# Substitutions in a minibinder against a DUF5666 protein

The target was a DUF5666 domain-containing protein from Bacteroidota.

Target sequence: MSSPVSNRLQYDGHEKRIFQINASMSVRGNNTGSFFAFFIVKNGNSASSLDETATLMRINTTADITPVSITGTVSLNPGDFIEIWGQRVSGSGTTNLSIFSLNMSIN

Starting binder: LPDDPDADLVVIVKDDDGDEKVFYVDLDEPTVFDAQLDNARIRVEVENGTVTIQITDMELDFALSGDERVIIARIYVN

A model of the two together, with the target as the first chain:
Amino acid sequence: MSSPVSNRLQYDGHEKRIFQINASMSVRGNNTGSFFAFFIVKNGNSASSLDETATLMRINTTADITPVSITGTVSLNPGDFIEIWGQRVSGSGTTNLSIFSLNMSIN
Amino acid sequence: LPDDPDADLVVIVKDDDGDEKVFYVDLDEPTVFDAQLDNARIRVEVENGTVTIQITDMELDFALSGDERVIIARIYVN
């Protein structure tokens, strides 16, 4: 049994609409020194990422669960979708990023 | 394509075991969705035109190297 699309919020309205998006997560990394960015991406295209929504975090501890928040406004047409991405933006080797919760509001 | 053409938003949450839940949201209809996956509890609330998504009791582990990315959540505007 296949699923249509995973981990997406798809807008199905008839008109262009502006959405306010707030999200918070609890995260932990397994090594120190890496920088991560968390941001909103429209339609899976990193060139359309909303840089003004980006939150940067350096992993400073491997023991603590750290809160991360994203807030932003996005204009969407019917058929558009948004995603919340986490991306390592600097560091070497492999970093495990653990996510323990997500709380998100869209209006 | 969403199966409910009257929905305003389609919320799709997939855990790291490949299980997923899909919620068809009408922004004008107050409601609460509550779902349990093996390693996550999902609550979606609709009230006063606001959708709140809470995912708890979870642990998603991603191994990332270089500039690899992970998709944490996806919201489809219908």

All structures and effects on binding were computed, and none was tested experimentally.

## Isoleucine in place of Ala73

Binder Ala73 packed against target Ile84 and shared a backbone hydrogen bond with it. The mutant was predicted to bind more tightly than the starting binder and was carried forward. Isoleucine kept the bond and reached target Met104, probably filling nonpolar space that alanine's methyl group could not.

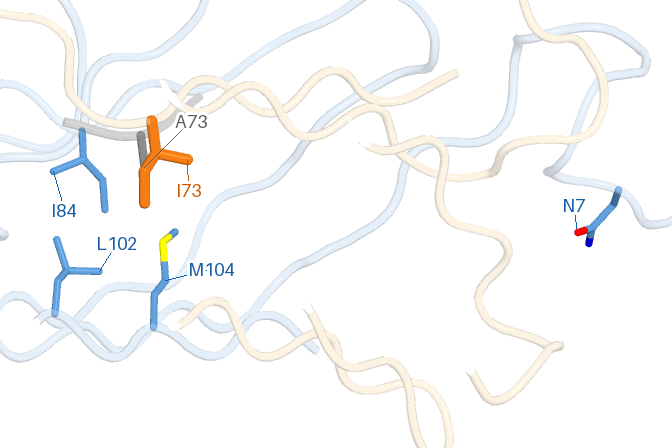
Isoleucine in place of Ala73 near target Ile84 and Met104, with the old side chain gray, the new one orange and target residues blue. Dashes in these pictures mark polar contacts in a single prediction; only those that persist from model to model count as bonds in the text.

## Asparagine in place of Leu9, phenylalanine in place of Leu60

Binder Leu9 touched target Phe19, while Leu60 lay against target Ile99 and made backbone bonds to Asn96 and Leu97. In silico, the mutant matched the best design so far and was not kept. Asn9 found no lasting partner, and Phe60 instead paired with the backbone of target Ile99, suggesting that this strand could slide.

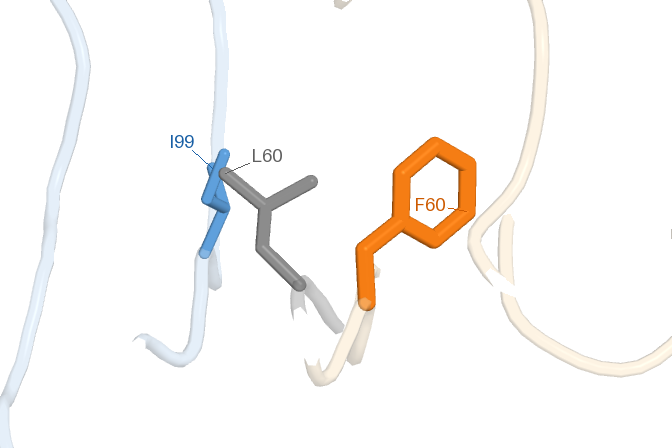
Phenylalanine overlaid on Leu60, beside target Ile99.

## Methionine in place of Leu60, histidine in place of Ile71

Binder Leu60 bridged target Asn96, Leu97 and Ile99, and Ile71 rested on target Glu83 and Trp85. Predicted binding was essentially unchanged, so neither substitution was retained. Met60 paired with the target backbone as phenylalanine had, and His71 touched only Trp85.

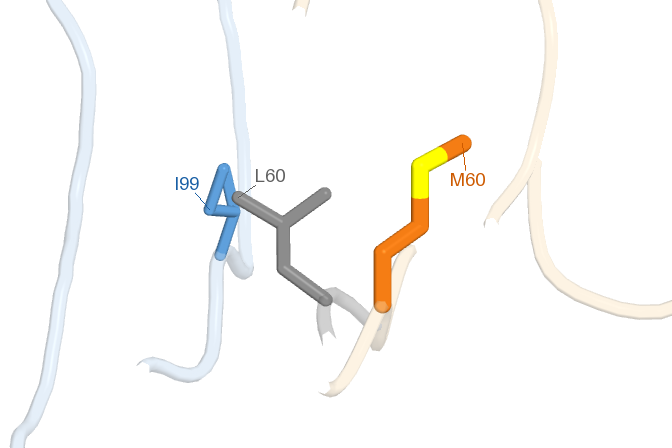
Methionine overlaid on Leu60, beside target Ile99.

## Histidine in place of Phe62, glutamate in place of Gly66

Binder Phe62 packed against target Phe36, Gly86, Gln87 and Leu97, whereas Gly66, in a loop, grazed target Arg88. By the model, the mutant was about equally likely to bind, and it was set aside. His62 lost the packing and a backbone bond to target Thr95. New contacts, including Glu66 against target Ser90, may have compensated.

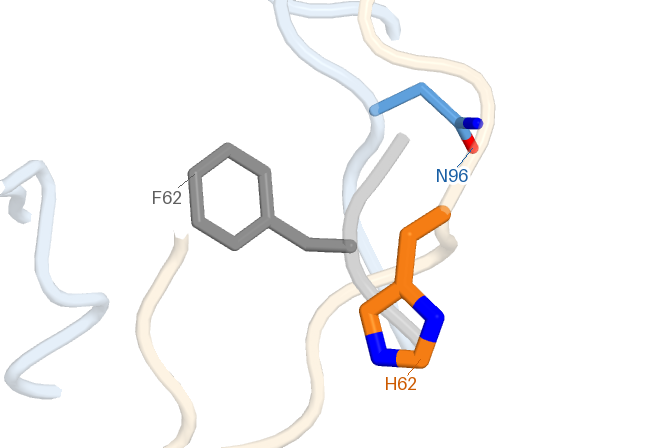
Histidine overlaid on Phe62, near target Asn96.

## Isoleucine in place of Thr56, phenylalanine in place of Val77

Binder Thr56 lay loosely beside target residues 99 to 101, and Val77 touched target Phe19, Leu76 and Pro78. This mutant outperformed the best design so far in silico and replaced it. Ile56 packed against target Ser101, while Phe77 kept valine's partners and added His14, Arg17 and Asn77. Binder Asp8 and Asn78 also gained hydrogen bonds to target His14. The larger ring plausibly filled its site better, although neither substitution was tested alone.

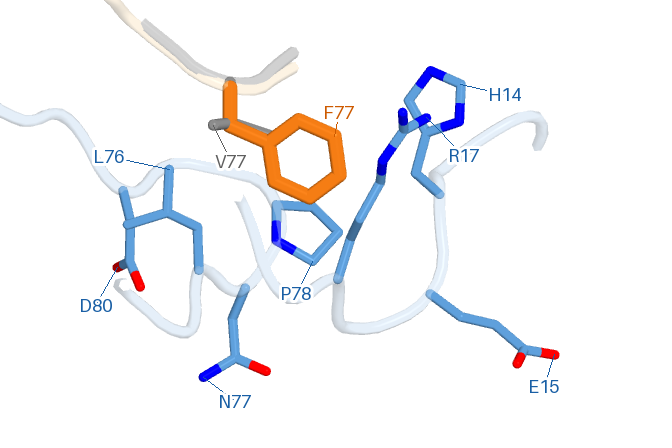
Phenylalanine in place of Val77, among target His14, Arg17, Leu76 and Pro78.

## Glutamate in place of Asp8, arginine in place of Glu68

Binder Asp8 hydrogen-bonded to target His14, and Glu68 only brushed target residues 86 to 88. The model registered little difference, and the pair was dropped. Glu8 traded target His14 for a salt bridge with Arg17, perhaps an even exchange, while Arg68 leaned on target Gln87.

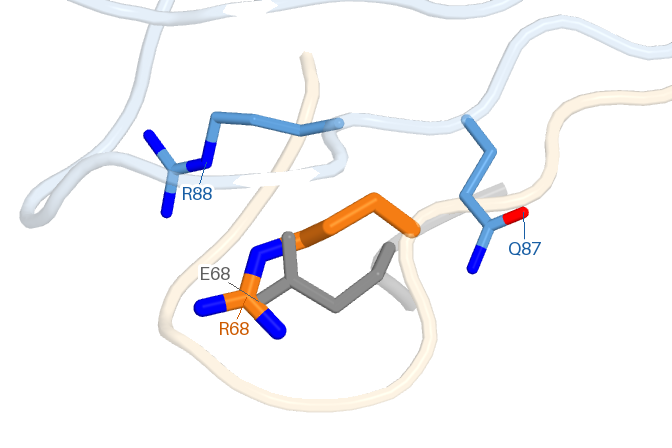
Arginine in place of Glu68, near target Gln87 and Arg88.

## Tyrosine in place of Thr52, histidine in place of Phe62

Binder Thr52 scarcely reached target Met104 and Ser105, and Phe62 occupied the patch around target Phe36 and Leu97. Weaker binding was predicted, and the mutant was discarded. Tyr52 met target Ser105, but His62 again lost the patch, and three binder residues lost touch with target His14. Because His62 had been tolerated with a different partner, it could not be blamed alone.

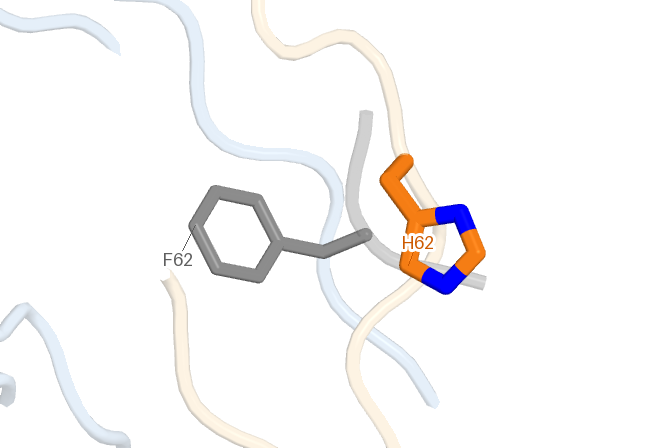
Histidine overlaid on Phe62, with no target residue close enough to draw.

## Methionine in place of Ile71

Binder Ile71 sat on target Glu83 and Trp85. The mutant underperformed in silico and was not adopted. Methionine kept both partners, so local contacts did not explain the decline, although binder Leu9 lost target Phe19. Its flexibility may have been costly in this strand.

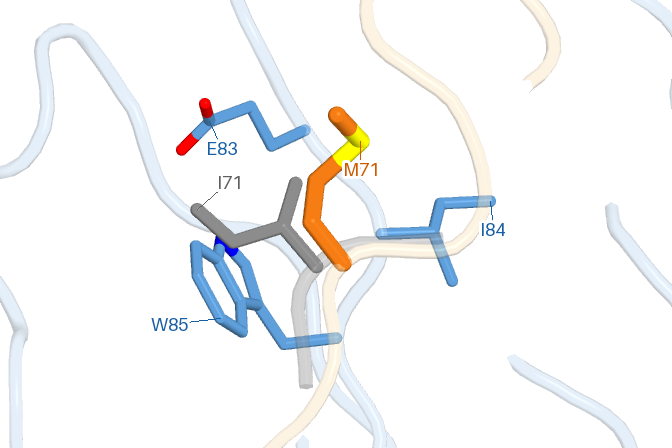
Methionine in place of Ile71, beside target Glu83 and Trp85.

## Aspartate in place of Glu59

Binder Glu59 packed against target Ser98 and hydrogen-bonded to it. By the model, the mutant was less likely to bind, so glutamate stayed. Asp59 merely skimmed target Ile99 and Phe100. With the same charge but one methylene fewer, it was probably too short to hold the serine.

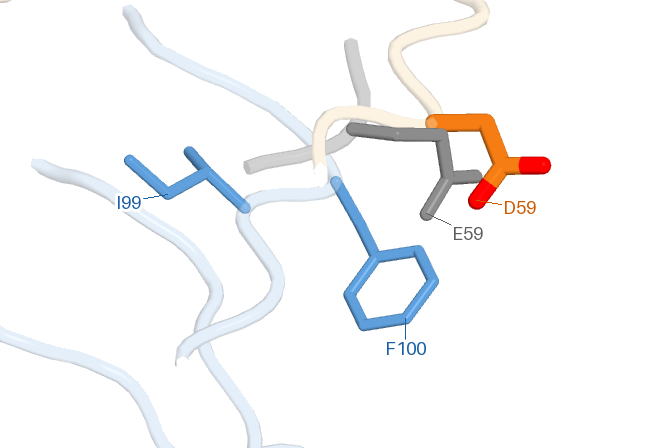
Aspartate overlaid on Glu59, near target Ile99 and Phe100.

## Isoleucine in place of Val51, lysine in place of Ile55

Binder Val51 and Ile55 engaged target Ile106 and Leu102, respectively, through both backbone and side chain. The mutant was predicted to bind far more weakly and was rejected. Both backbone bonds survived, but both packing contacts vanished. A charge beside target Leu102 may have been unfavorable, as may extra bulk at binder position 51.

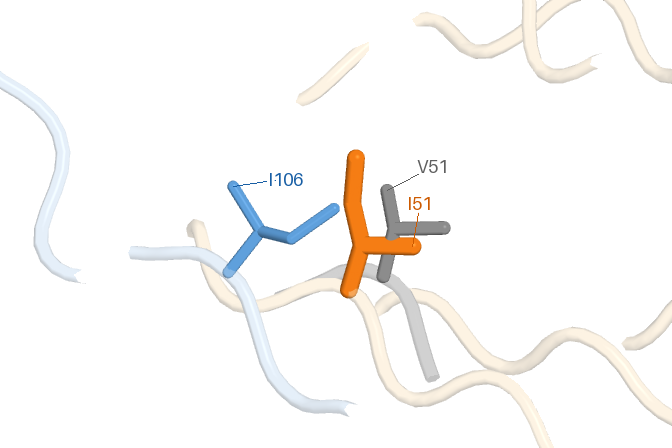
Isoleucine in place of Val51, beside target Ile106.

## Glycine in place of Ile55, tryptophan in place of Tyr76

Binder Ile55 touched target Leu102, and Tyr76 lay on target Phe81. The mutant performed comparably in silico and was not kept. Gly55 retained only its backbone bond, but binder Met58 took up the packing on target Leu102, and Trp76 added target Gly79. Losing the Ile55 side chain was thus tolerable here, suggesting that its absence alone did not explain the preceding result.

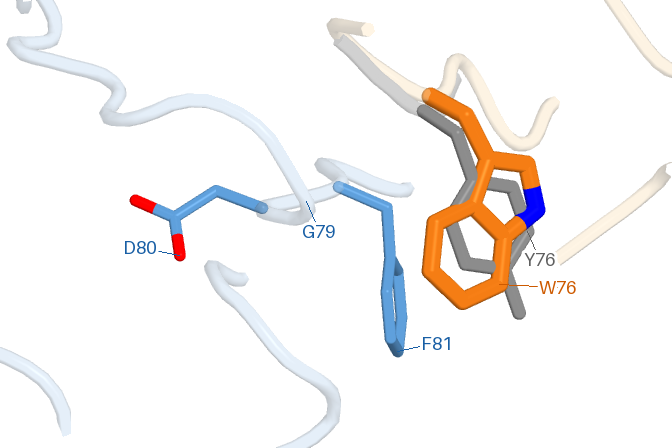
Tryptophan in place of Tyr76, beside target Gly79 and Phe81.

## Histidine in place of Val70 and of Asn78

Binder Val70 paired with the backbone of target Gly86, and the terminal Asn78 made a backbone bond to target His14. The model rated this mutant more likely to bind, and it became the best design so far. His70 kept its bond, while His78 only grazed target His14 and Pro78. These contacts did not account for the gain.

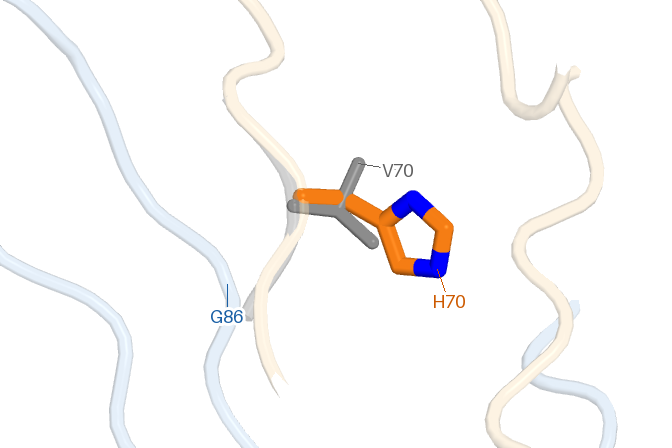
Histidine in place of Val70, beside target Gly86.

## Tryptophan in place of Phe62, aspartate in place of Leu64

Binder Phe62 touched target Phe36, Leu97 and residues 86 to 88, while Leu64 rested on target Ser92 and Gly93. Predicted binding held steady, and neither substitution was carried forward. Trp62 preserved all of phenylalanine's contacts, suggesting room for a larger ring. Asp64 had no stable partner, apparently at little cost.

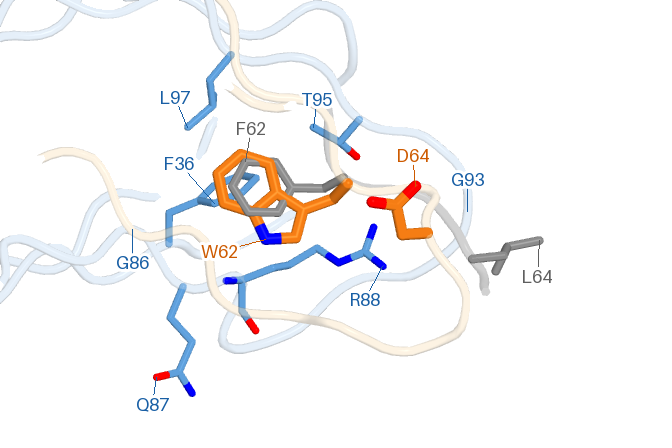
Tryptophan in place of Phe62 and aspartate in place of Leu64, near target Phe36, Arg88, Gly93 and Leu97.

## Leucine in place of Ile53 and of Ile75

Binder Ile53 packed against target Met104, and Ile75 against target Ile82 and Ile106. The mutant underperformed markedly in silico and was discarded. Leu53 moved onto target Leu102, Leu75 added Met104, and the binder shifted, losing hydrogen bonds to target His14 and Asn107. Since leucine and isoleucine are similarly hydrophobic, side-chain shape at one or both positions probably mattered.

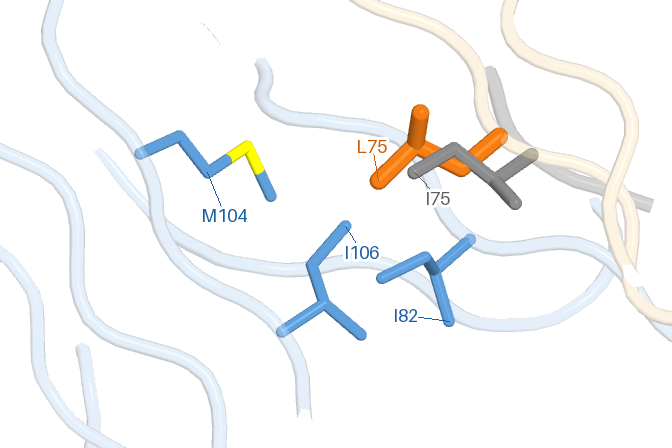
Leucine in place of Ile75, among target Ile82, Met104 and Ile106.

## Threonine in place of Leu60, glutamine in place of Glu68

Binder Leu60 still engaged target Asn96, Leu97 and Ile99, and Glu68 by now formed a backbone bond and a salt bridge with target Arg88. By the model, the mutant was much less likely to bind, and it was dropped. Neutral Gln68 lost both links, and contacts with target Ser101, Ile106 and Asn107 disappeared elsewhere. Thr60 shifted its pairing just as the tolerated phenylalanine and methionine had. Its small polar side chain or the broken salt bridge was therefore a likelier cause than that shift alone.

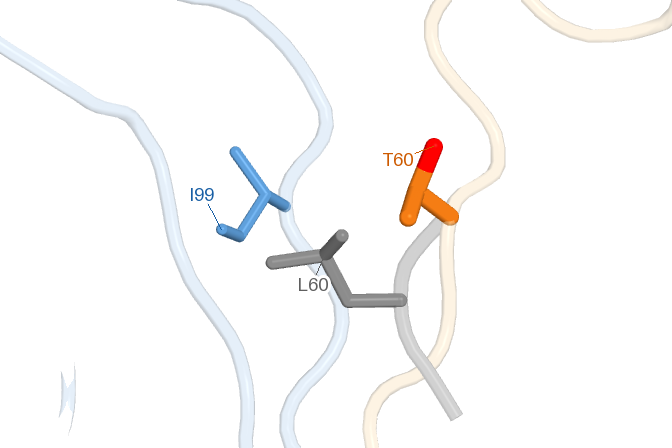
Threonine overlaid on Leu60, beside target Ile99.

## Methionine in place of Arg74

Binder Arg74 lay across target Phe81 and formed a salt bridge with target Glu83. Predicted binding hardly changed, and arginine was retained. Met74 touched only Glu83, implying that this salt bridge contributed little overall.

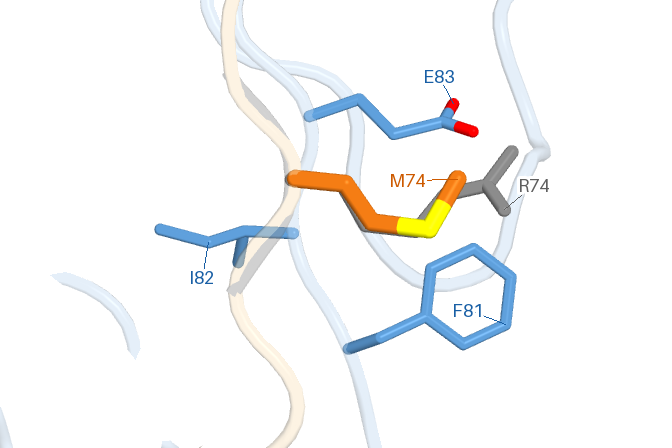
Methionine in place of Arg74, near target Phe81 and Glu83.

## Final design and preferences of the target

The best design overall carried Ile56, His70, Ile73, Phe77 and His78. It had a confidently modeled interface and far outperformed the starting binder in silico.

Final binder: LPDDPDADLVVIVKDDDGDEKVFYVDLDEPTVFDAQLDNARIRVEVENGTVTIQIIDMELDFALSGDERHIIIRIYFH

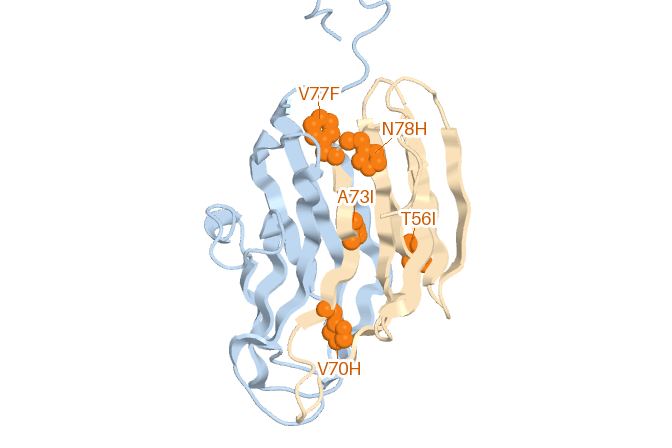
The final complex, with the target pale blue, the binder pale orange and substituted side chains as orange spheres.

The predictions favored two binder strands, roughly residues 50 to 62 and 69 to 77, pairing through their backbones with target residues 95 to 106 and 79 to 86. Between them, the model preferred branched nonpolar side chains facing target Ile82, Ile84, Leu102, Met104 and Ile106. Support was clearest for binder Ile73, with Val51, Ile53, Ile55 and Ile75 implicated only through paired substitutions.

Aromatic rings suited binder position 77, near target Phe19, and position 62, near target Phe36, while position 60 accepted large nonpolar residues. Among charged binder residues, Glu59 was favored for reaching target Ser98, and possibly Glu68 for pairing with target Arg88, whereas the charge of Arg74 appeared dispensable.

The predictions argued against aspartate at binder position 59 and methionine at 71. They weighed most heavily against three combinations: Ile51 with Lys55, Leu53 with Leu75, and Thr60 with Gln68.